# Designing a minibinder against a KTSC domain-containing protein

The target is a KTSC domain-containing protein from Bacillota, possibly just one domain of it: MKKIIGNLLYDTEKAEKIYSYRSKRKTGSFGAVNFYSWFDIDVYKTKKDNYFIYGCPSDEYKYSLKPFIEEFSEPEFKEILKKIDPDRYTEFGFDDIEEA

The starting binder, 94 residues long, is: MSMRERLIEILKRLYRILAEEGVPESIKYVPLIDELSDDELRRILNAFVAAVEYPEEAPGGPPKVKDLEKHLEEPENMSEEELREYVRKVRAAQ

Here is the predicted structure of the unmutated complex.
């Protein structure tokens, strides 16, 4: 998948997939109950060290949901790793964690 | 009972419990549930399940596709007190 954001072309075929996770995103509501849909999120890193994500709807109730590309950042990737996969944090070359 | 009838019945129970558990405006949604499409009914049930069963993000590849039948059977087999606790968890996750 390809997307132009500003002056930058993001192309999943020309970048390296470095991580995959799943995320639920709010997509609507019915009264006090929010709708969430599950997305399979692939984190890509370009040859110029720019990050982006590719998201694809993964649940059976996809309701006009479409795959997307969004800008992403190293700080955002670090926050995801800290939250859901802290044991692998250093595998990505990050060394900014101190023992409490 | 058909899948549609089961969805309507459980969702009406859940919205009545929401109204009793501190969201009184939920009662007005109860009659609206009869007017929803099958896809809309399924979407609302999935919202209850997603609120309590799954973290916002998780490592690895995609989650397995949810089994609608299993997600419907779980609240159908709850006692009234269990169902109130289920609703409280959903409410807290909003």
């Amino acid at each position: 998948m390809k997307k132009i954001i500003g002056n930058l072309l993001y192309d999943t075929e020309k970048a390296e997939k470095i991580y995959s996770y799943r995320s639920k995103r709010k997509t609507g509501s019915f009264g006090a109950v929010n709708f969430y849909s599950w997305f399979d999120i692939d984190v890509y890193k370009t040859k110029k060290d720019n990050y982006f994500i590719y998201g694809c709807p993964s649940d059976e109730y996809k309701y006009s949901l479409k795959p997307f590309i969004e800008e992403f950042s190293e700080p955002e990737f670090k926050e995801i790793l800290k939250k859901i996969d802290p044991d692998r944090y250093t595998e990505f070359g990050f060394d900014d964690i101190e023992e409490a | 009972m058909s899948m549609r009838e089961r969805l309507i019945e459980i969702l009406k129970r859940l919205y009545r419990i929401l109204a009793e558990e501190g969201v009184p405006e939920s009662i007005k949604y109860v009659p609206l549930i009869d007017e929803l499409s099958d896809d809309e009914l399924r979407r609302i049930l999935n919202a209850f399940v997603a609120a309590v069963e799954y973290p916002e993000e998780a490592p690895g590849g995609p989650p397995k596709v949810k089994d609608l039948e299993k997600h419907l059977e779980e609240p159908e087999n709850m006692s009234e007190e269990e169902l109130r606790e289920y609703v409280r968890k959903v409410r807290a996750a909003q």

The site lies mostly on the target's strands. At one end, target F30, V33 and F35 form a hydrophobic patch that meets the binder's helices. A long binder loop runs beside the target strand from S20 to K24, reaching the nearby W38 and a target helix that bears I80, K83 and I84. All structures and binding effects described here come from computation, and none is an experimental observation.

Each candidate is made from the best design so far, called the parent sequence, and compared with it. Replacements always refer to the binder.

1. What does L32V/A51V do, placing valine in both helix 2 and helix 3? Result: Predicted binding is reduced. In the parent sequence, binder L32 only grazes target F30, and binder A51 only grazes target K24. The candidate cannot be placed on the target with confidence, so its new contacts are unknown. Valine branches close to the backbone and suits helices less well than leucine or alanine, which may matter at either position.

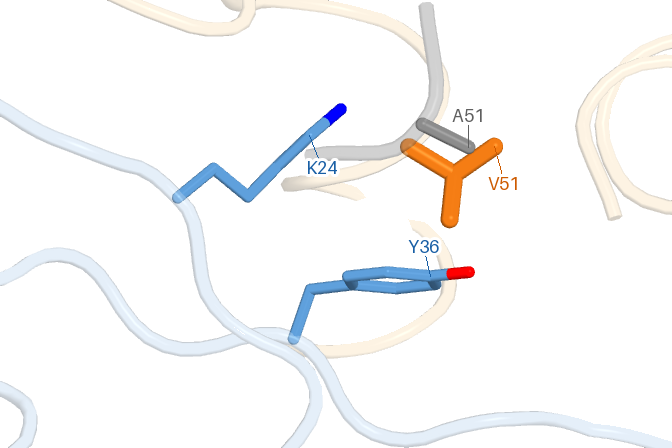
A51V is shown near target K24 and Y36, with the old side chain in gray, the new one in orange and target residues in blue. Throughout, dashed lines are the polar contacts of just the one model drawn; the discussion ignores those that don't recur across predictions.

2. How does the long loop respond when neighboring prolines are exchanged in P62Y/P63E? Result: Predicted binding is essentially unchanged, and the parent sequence stays. Binder P63 rests against target R22 and W38, whereas E63 finds no lasting partner. Position 62 trades faint contacts with target R22, D40 and S58 for a faint one with target E60. The binder also shifts, gaining contacts such as a hydrogen bond from its R43 to target S37, so gains may offset losses.

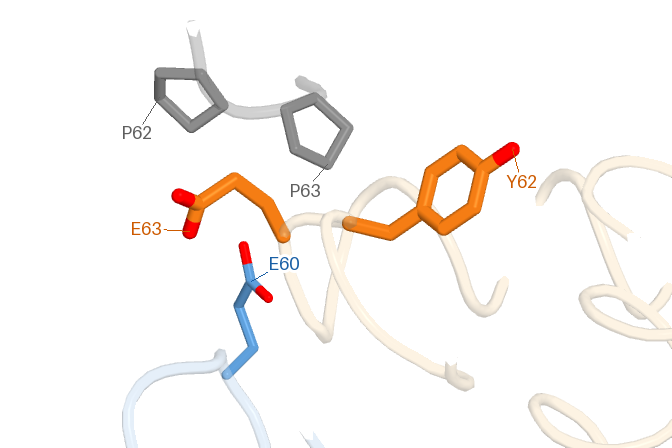
P62Y/P63E is shown near target E60, with the old binder laid onto the new pose.

3. What follows from Y15L, an aromatic-to-aliphatic replacement in helix 1? Result: Predicted affinity is lower. Binder Y15 hydrogen-bonds to the backbone of target F30 and lies against target F30 and V33. No reliable binding arrangement emerges with leucine. It is hydrophobic but lacks both the hydroxyl and the ring, suggesting that this position needs more than a greasy side chain.

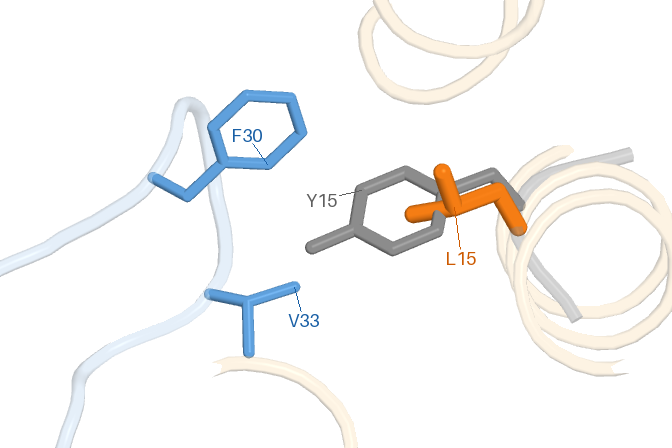
Y15L is shown beside target F30 and V33.

4. What happens when E57I removes a charge from the long loop? Result: Predicted affinity stays about level, and the replacement is not kept. Binder E57 lies against target Y21, S23, I80 and I84 and forms a salt bridge with target K83. Isoleucine touches all the same residues without the charge pair. Hydrophobic contact plausibly makes up for the lost bridge on this partly nonpolar surface.

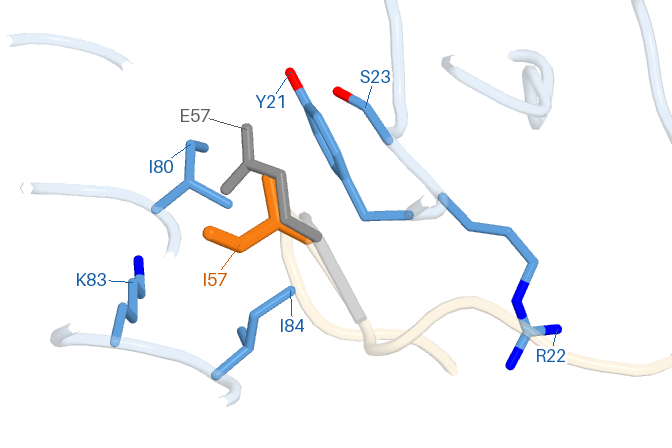
E57I is shown among target Y21, S23, I80, K83 and I84.

5. How does F48S/G61S fare, with serine in helix 3 and in the long loop? Result: The candidate has lower predicted affinity. In the parent sequence, binder F48 leans on target V33, while binder G61 just brushes target R22. The new complex is too uncertain to read. Losing a large hydrophobic side chain is a likely cost, although losing glycine's flexibility could also contribute.

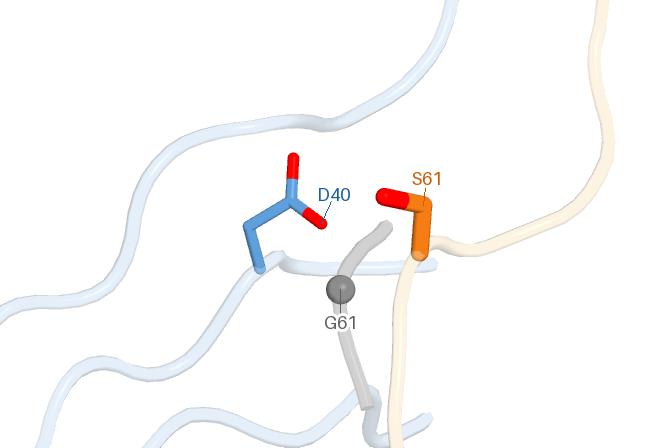
G61S is shown near target D40.

6. What about L32M, a longer and more flexible side chain in helix 2? Result: Predicted binding is about the same, so leucine stays. Methionine settles against target F30, which leucine only skims. Binder Y15, Y29, I33, L36 and I44 already surround that ring, so further contact may have little to add.

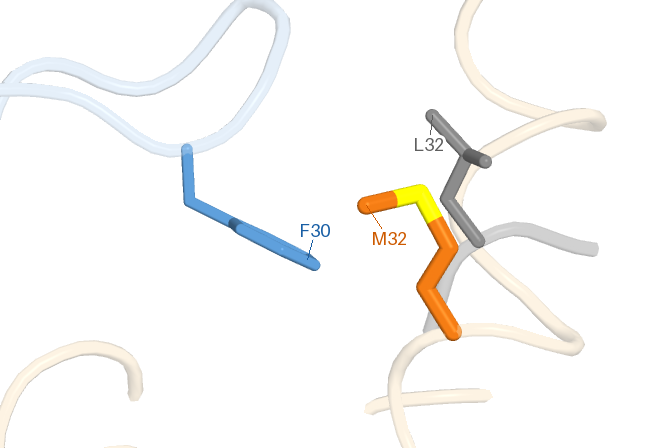
L32M is shown beside target F30.

7. What comes of I44V/A50E, which shortens one side chain in helix 3 and makes another acidic? Result: Predicted binding is improved, and this candidate becomes the parent sequence. Binder V44 retains isoleucine's contacts with target F30 and F35. Binder A50 has a backbone hydrogen bond to target K24, whereas E50 makes only glancing contact with target K24, Y36 and W38. Binder R42 and R43 also lose contacts, so the interface does not readily explain the gain. Attraction between the glutamate and target K24 is possible, but neither replacement can be credited alone.

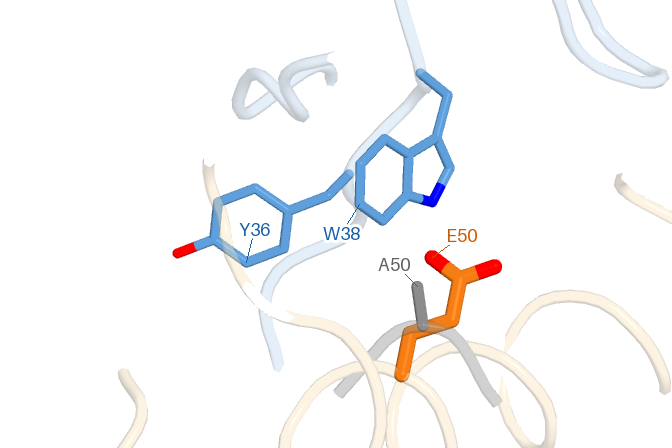
A50E is shown near target Y36 and W38.

8. How does the design respond to Q94M, at the binder's C-terminus? Result: Predicted binding is sharply reduced. Binder Q94 sits against target N34 and hydrogen-bonds to both its backbone and its side chain. With methionine, the binder has no dependable placement. The two side chains are similar in size, so the loss probably reflects glutamine's amide, which can both donate and accept hydrogen bonds.

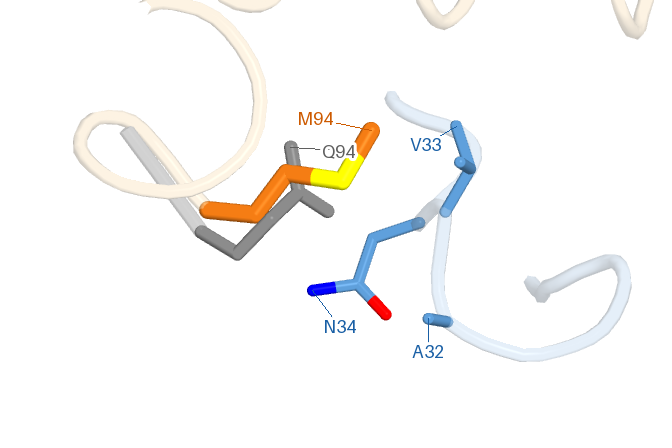
Q94M is shown near target A32, V33 and N34, with the candidate laid onto the earlier design's pose.

9. What does added positive charge in the long loop do, as in P55K/G60R? Result: Predicted affinity hardly moves, and neither replacement is carried forward. Where binder G60 only brushes the target strand, R60 hydrogen-bonds to target S20, contacts Y21 and forms salt bridges with D40 and D42. Binder K55 stays peripheral, like the proline. Elsewhere, binder E50 gains a salt bridge to target K24, but binder Y54 loses its hold on target K24 and W38, and binder E57 leaves target I84. These changes may cancel out.

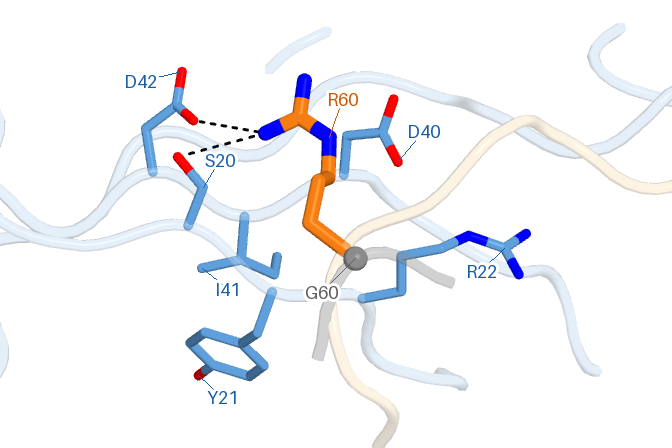
G60R is shown with target S20, Y21, R22, D40 and D42.

10. What is the effect of larger hydrophobic residues in helix 3 and the long loop, through A47F/P59L? Result: Predicted affinity is much lower. Binder A47 fits against target F35 and binder P59 against target I84, and no trustworthy complex emerges once they are replaced. Phenylalanine may crowd a space suited to a methyl group, or leucine may loosen a bend held by proline. The pair does not separate these possibilities.

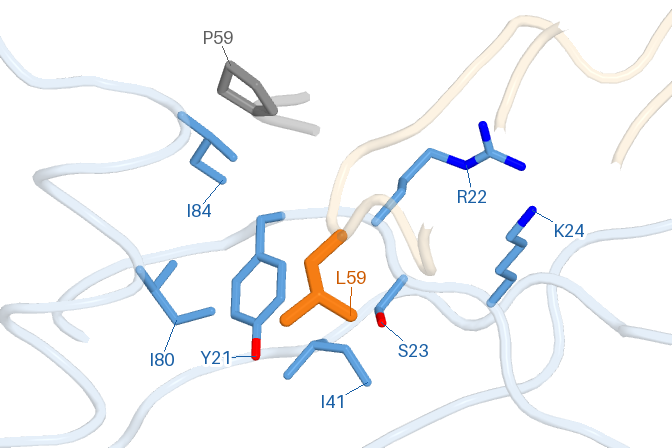
P59L is shown near target Y21, R22, I80 and I84, with the candidate laid onto the earlier design's pose.

11. And what of smaller hydrophobic residues in helix 2 and the long loop, through I33V/Y54L? Result: This pair reduces predicted binding. In the parent sequence, binder I33 touches target F30, while binder Y54 rests on target W38 and makes a backbone hydrogen bond to target K24. The candidate's contacts cannot be assigned with confidence. Either replacement could leave a target aromatic ring less well covered.

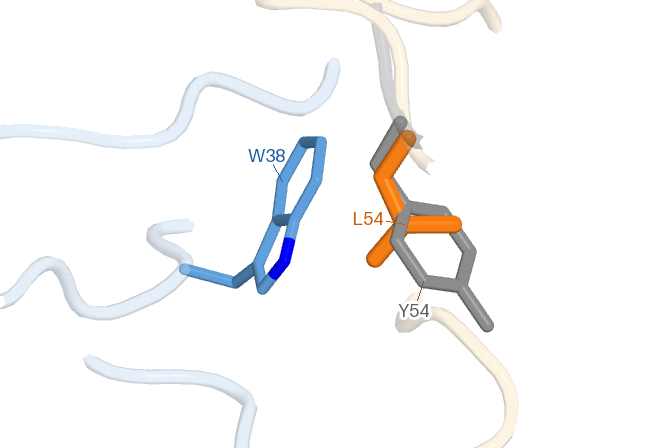
Y54L is shown beside target W38.

12. What does L36I do in the loop between helices 2 and 3? Result: Predicted affinity is lower. Binder L36 belongs to the cluster around target F30, and with isoleucine the binder's position becomes uncertain. Since the two residues are isomers, the likely issue is shape, with the earlier branch altering either the fit or the loop's conformation.

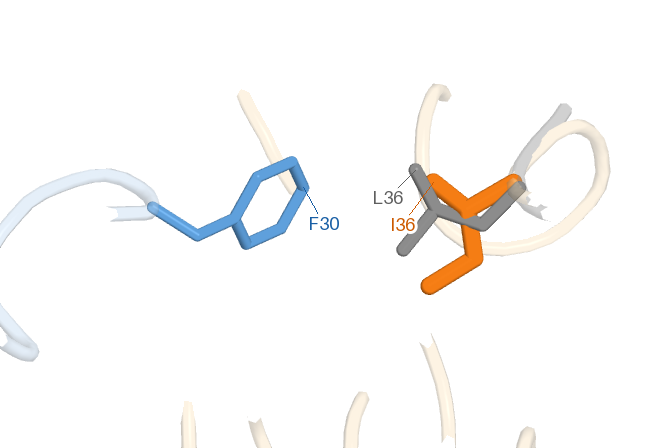
L36I is shown beside target F30, with the candidate laid onto the earlier design's pose.

13. How does G61N/K64I fare, with both replacements in the long loop? Result: Predicted binding is reduced. Binder N61 loses glycine's light touch on target R22. Binder I64 meets target D59, whereas lysine hovers near target R22, D40 and S58. The binder shifts, its Y54 and E56 lose their backbone hydrogen bonds to target K24, and Y54 also leaves target W38. That loosening along the strand may account for the decline.

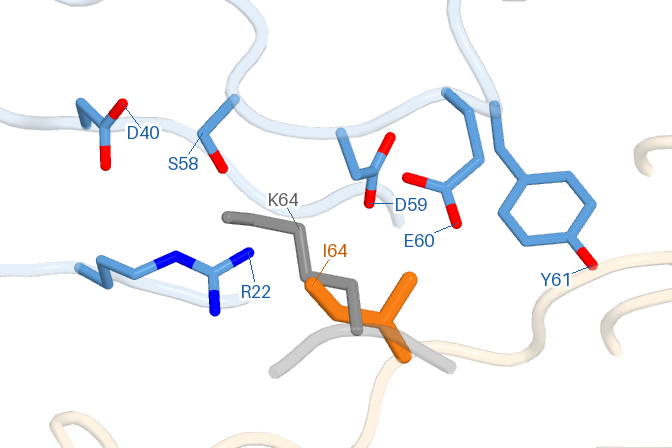
K64I is shown near target R22, D40, S58 and D59.

14. What happens when A93F puts an aromatic ring in helix 5? Result: The replacement lowers predicted affinity. Binder A93 has no persistent target contact, and phenylalanine only just reaches target Y36. The contacts do not explain the loss.

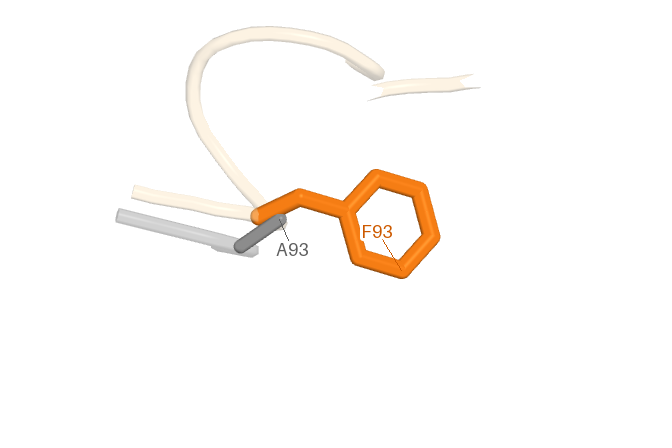
A93F is shown with no target residue close enough to be drawn.

15. What does K64P do, introducing another proline into the long loop? Result: Predicted affinity is higher, and K64P joins I44V/A50E in the parent sequence. Lysine's marginal contacts with target R22, D40 and S58 give way to a proline resting on target W38, and binder E50 now lies against that tryptophan too. Proline rings pair well with aromatic faces and restrict the backbone, so both fit and stiffness may help. Isoleucine here, tried alongside G61N, meets target D59 instead.

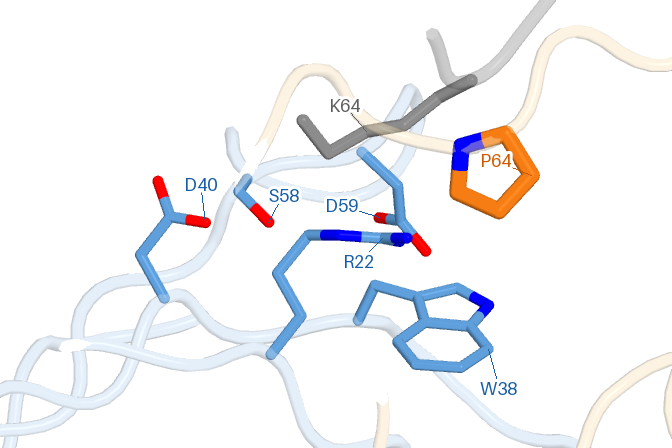
K64P is shown with target R22, W38, D40, S58 and D59.

16. What does added negative charge in the long loop do, as in A58D/G60E? Result: Predicted binding is reduced. Binder D58 keeps alanine's backbone pairing with target R22, and binder E60 merely grazes R22, where glycine lightly touches target S20, Y21 and R22. Binder E50 loses its close fit with target W38, although binder L32 and E57 gain contact with target F30 and I84, respectively. The loss at W38 may matter, but this candidate alone cannot show which replacement is responsible.

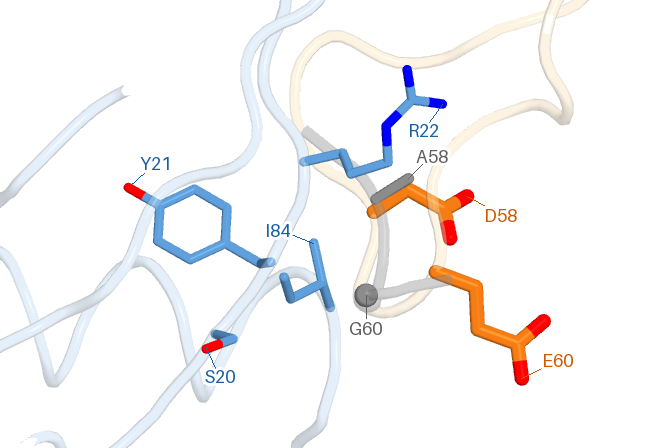
A58D/G60E is shown with target S20, Y21, R22 and I84.

17. What follows from E50F/P64D, with an aromatic residue in helix 3 and an acidic one in the long loop? Result: Predicted affinity comes out lower. In the parent sequence, binder E50 both touches and hydrogen-bonds to target W38. F50 contacts target Y36 and W38 and keeps the backbone bond to target K24, but the hydrogen bond to W38 is gone. Binder D64 gives up proline's contact with W38 and scarcely reaches target R22. Either loss around the tryptophan could explain the outcome.

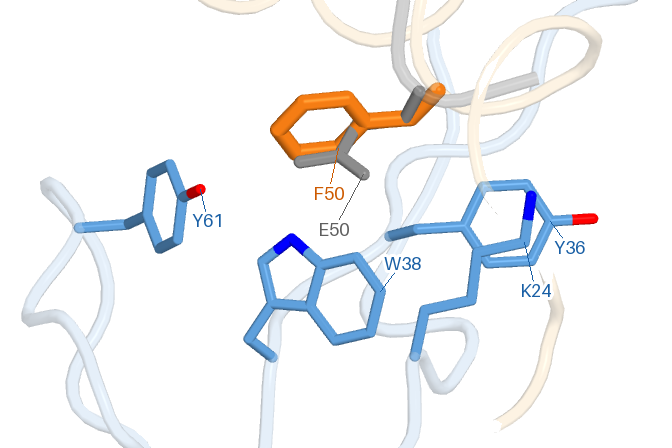
E50F is shown with target K24, Y36, W38 and Y61.

18. How does E5D fare, shortening an acidic side chain in helix 1? Result: Predicted binding is practically unchanged, and the parent sequence stands. Neither residue makes lasting contact with the target, and the charge is preserved, which probably leaves the interface little to respond to.

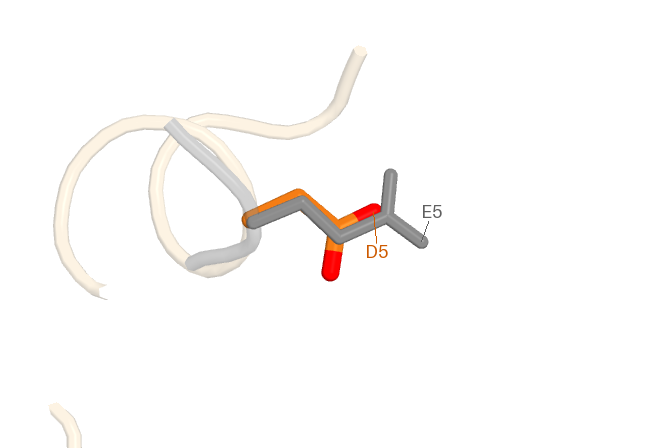
E5D is shown with no target residue near enough to appear.

19. What does G60E do by itself in the long loop? Result: Predicted binding is greatly improved, and the replacement is kept. In place of glycine's faint contacts, binder E60 lies against target S20, and binder P62 gains a backbone hydrogen bond to target R22. Glutamate may seat the loop better along the strand, perhaps helped by that arginine's positive charge, though the contact changes are modest for so large a gain. Reaching S20 seems insufficient by itself, since binder R60 does so in P55K/G60R without benefit. Candidate 16 differs from this one only by A58D, which points to the aspartate as the liability in that pair.

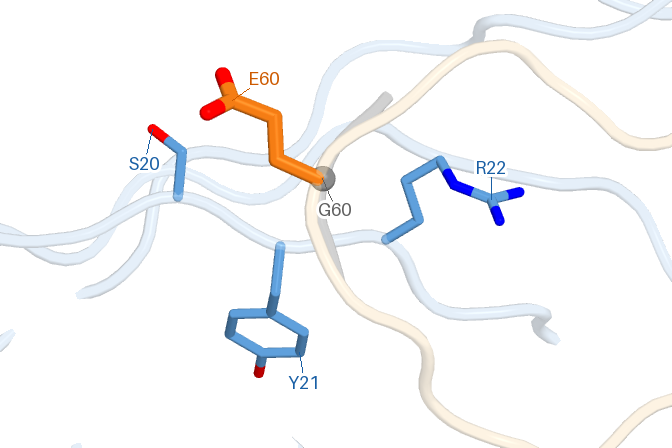
G60E is shown with target S20, Y21 and R22.

The best design overall is candidate 19, carrying I44V/A50E/G60E/K64P. Its predicted affinity is much higher than that of the starting binder, and its interface is modelled with confidence.

Its sequence is: MSMRERLIEILKRLYRILAEEGVPESIKYVPLIDELSDDELRRVLNAFVEAVEYPEEAPEGPPPVKDLEKHLEEPENMSEEELREYVRKVRAAQ

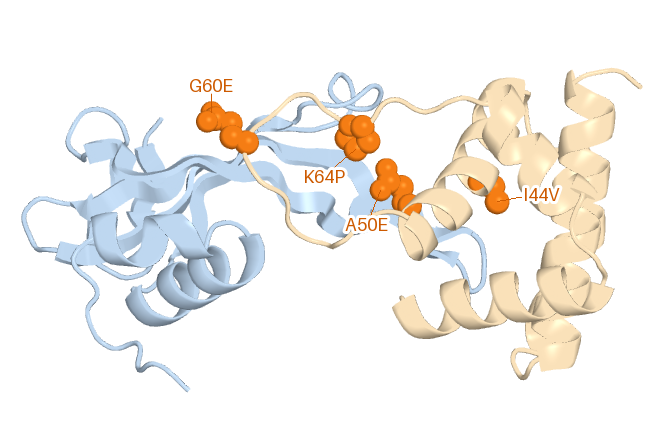
The whole final complex is shown with the target in pale blue, the binder in pale orange and the side chains that differ from the start as orange spheres.

What, then, does this target want from a binder? Around target F30, V33 and F35, the predictions favor a closely fitted hydrophobic surface, supplied by binder Y15, Y29, I33, L36, V44, A47 and F48. Tyrosine is preferred to leucine at binder position 15, and leucine to isoleucine at 36. Beside this patch, they strongly favor glutamine over methionine at binder position 94, where it hydrogen-bonds to target N34.

Along target S20 to K24, the predictions favor a loop held by backbone hydrogen bonds, with glutamate at binder position 60 and alanine rather than aspartate at 58. They also favor surrounding target W38, here with binder E50, Y54, A58 and a proline at 64. Binder position 57 accepts glutamate or isoleucine, and position 32 leucine or methionine.

The predictions disfavor phenylalanine at binder position 93. Paired replacements suggest, less certainly, avoiding bulk at 47, smaller side chains at 33, 48 and 54, and the loss of P59 or G61. Extra contacts, even salt bridges, do not necessarily raise predicted affinity, particularly when the binder's hold on target K24 and W38 is given up in exchange.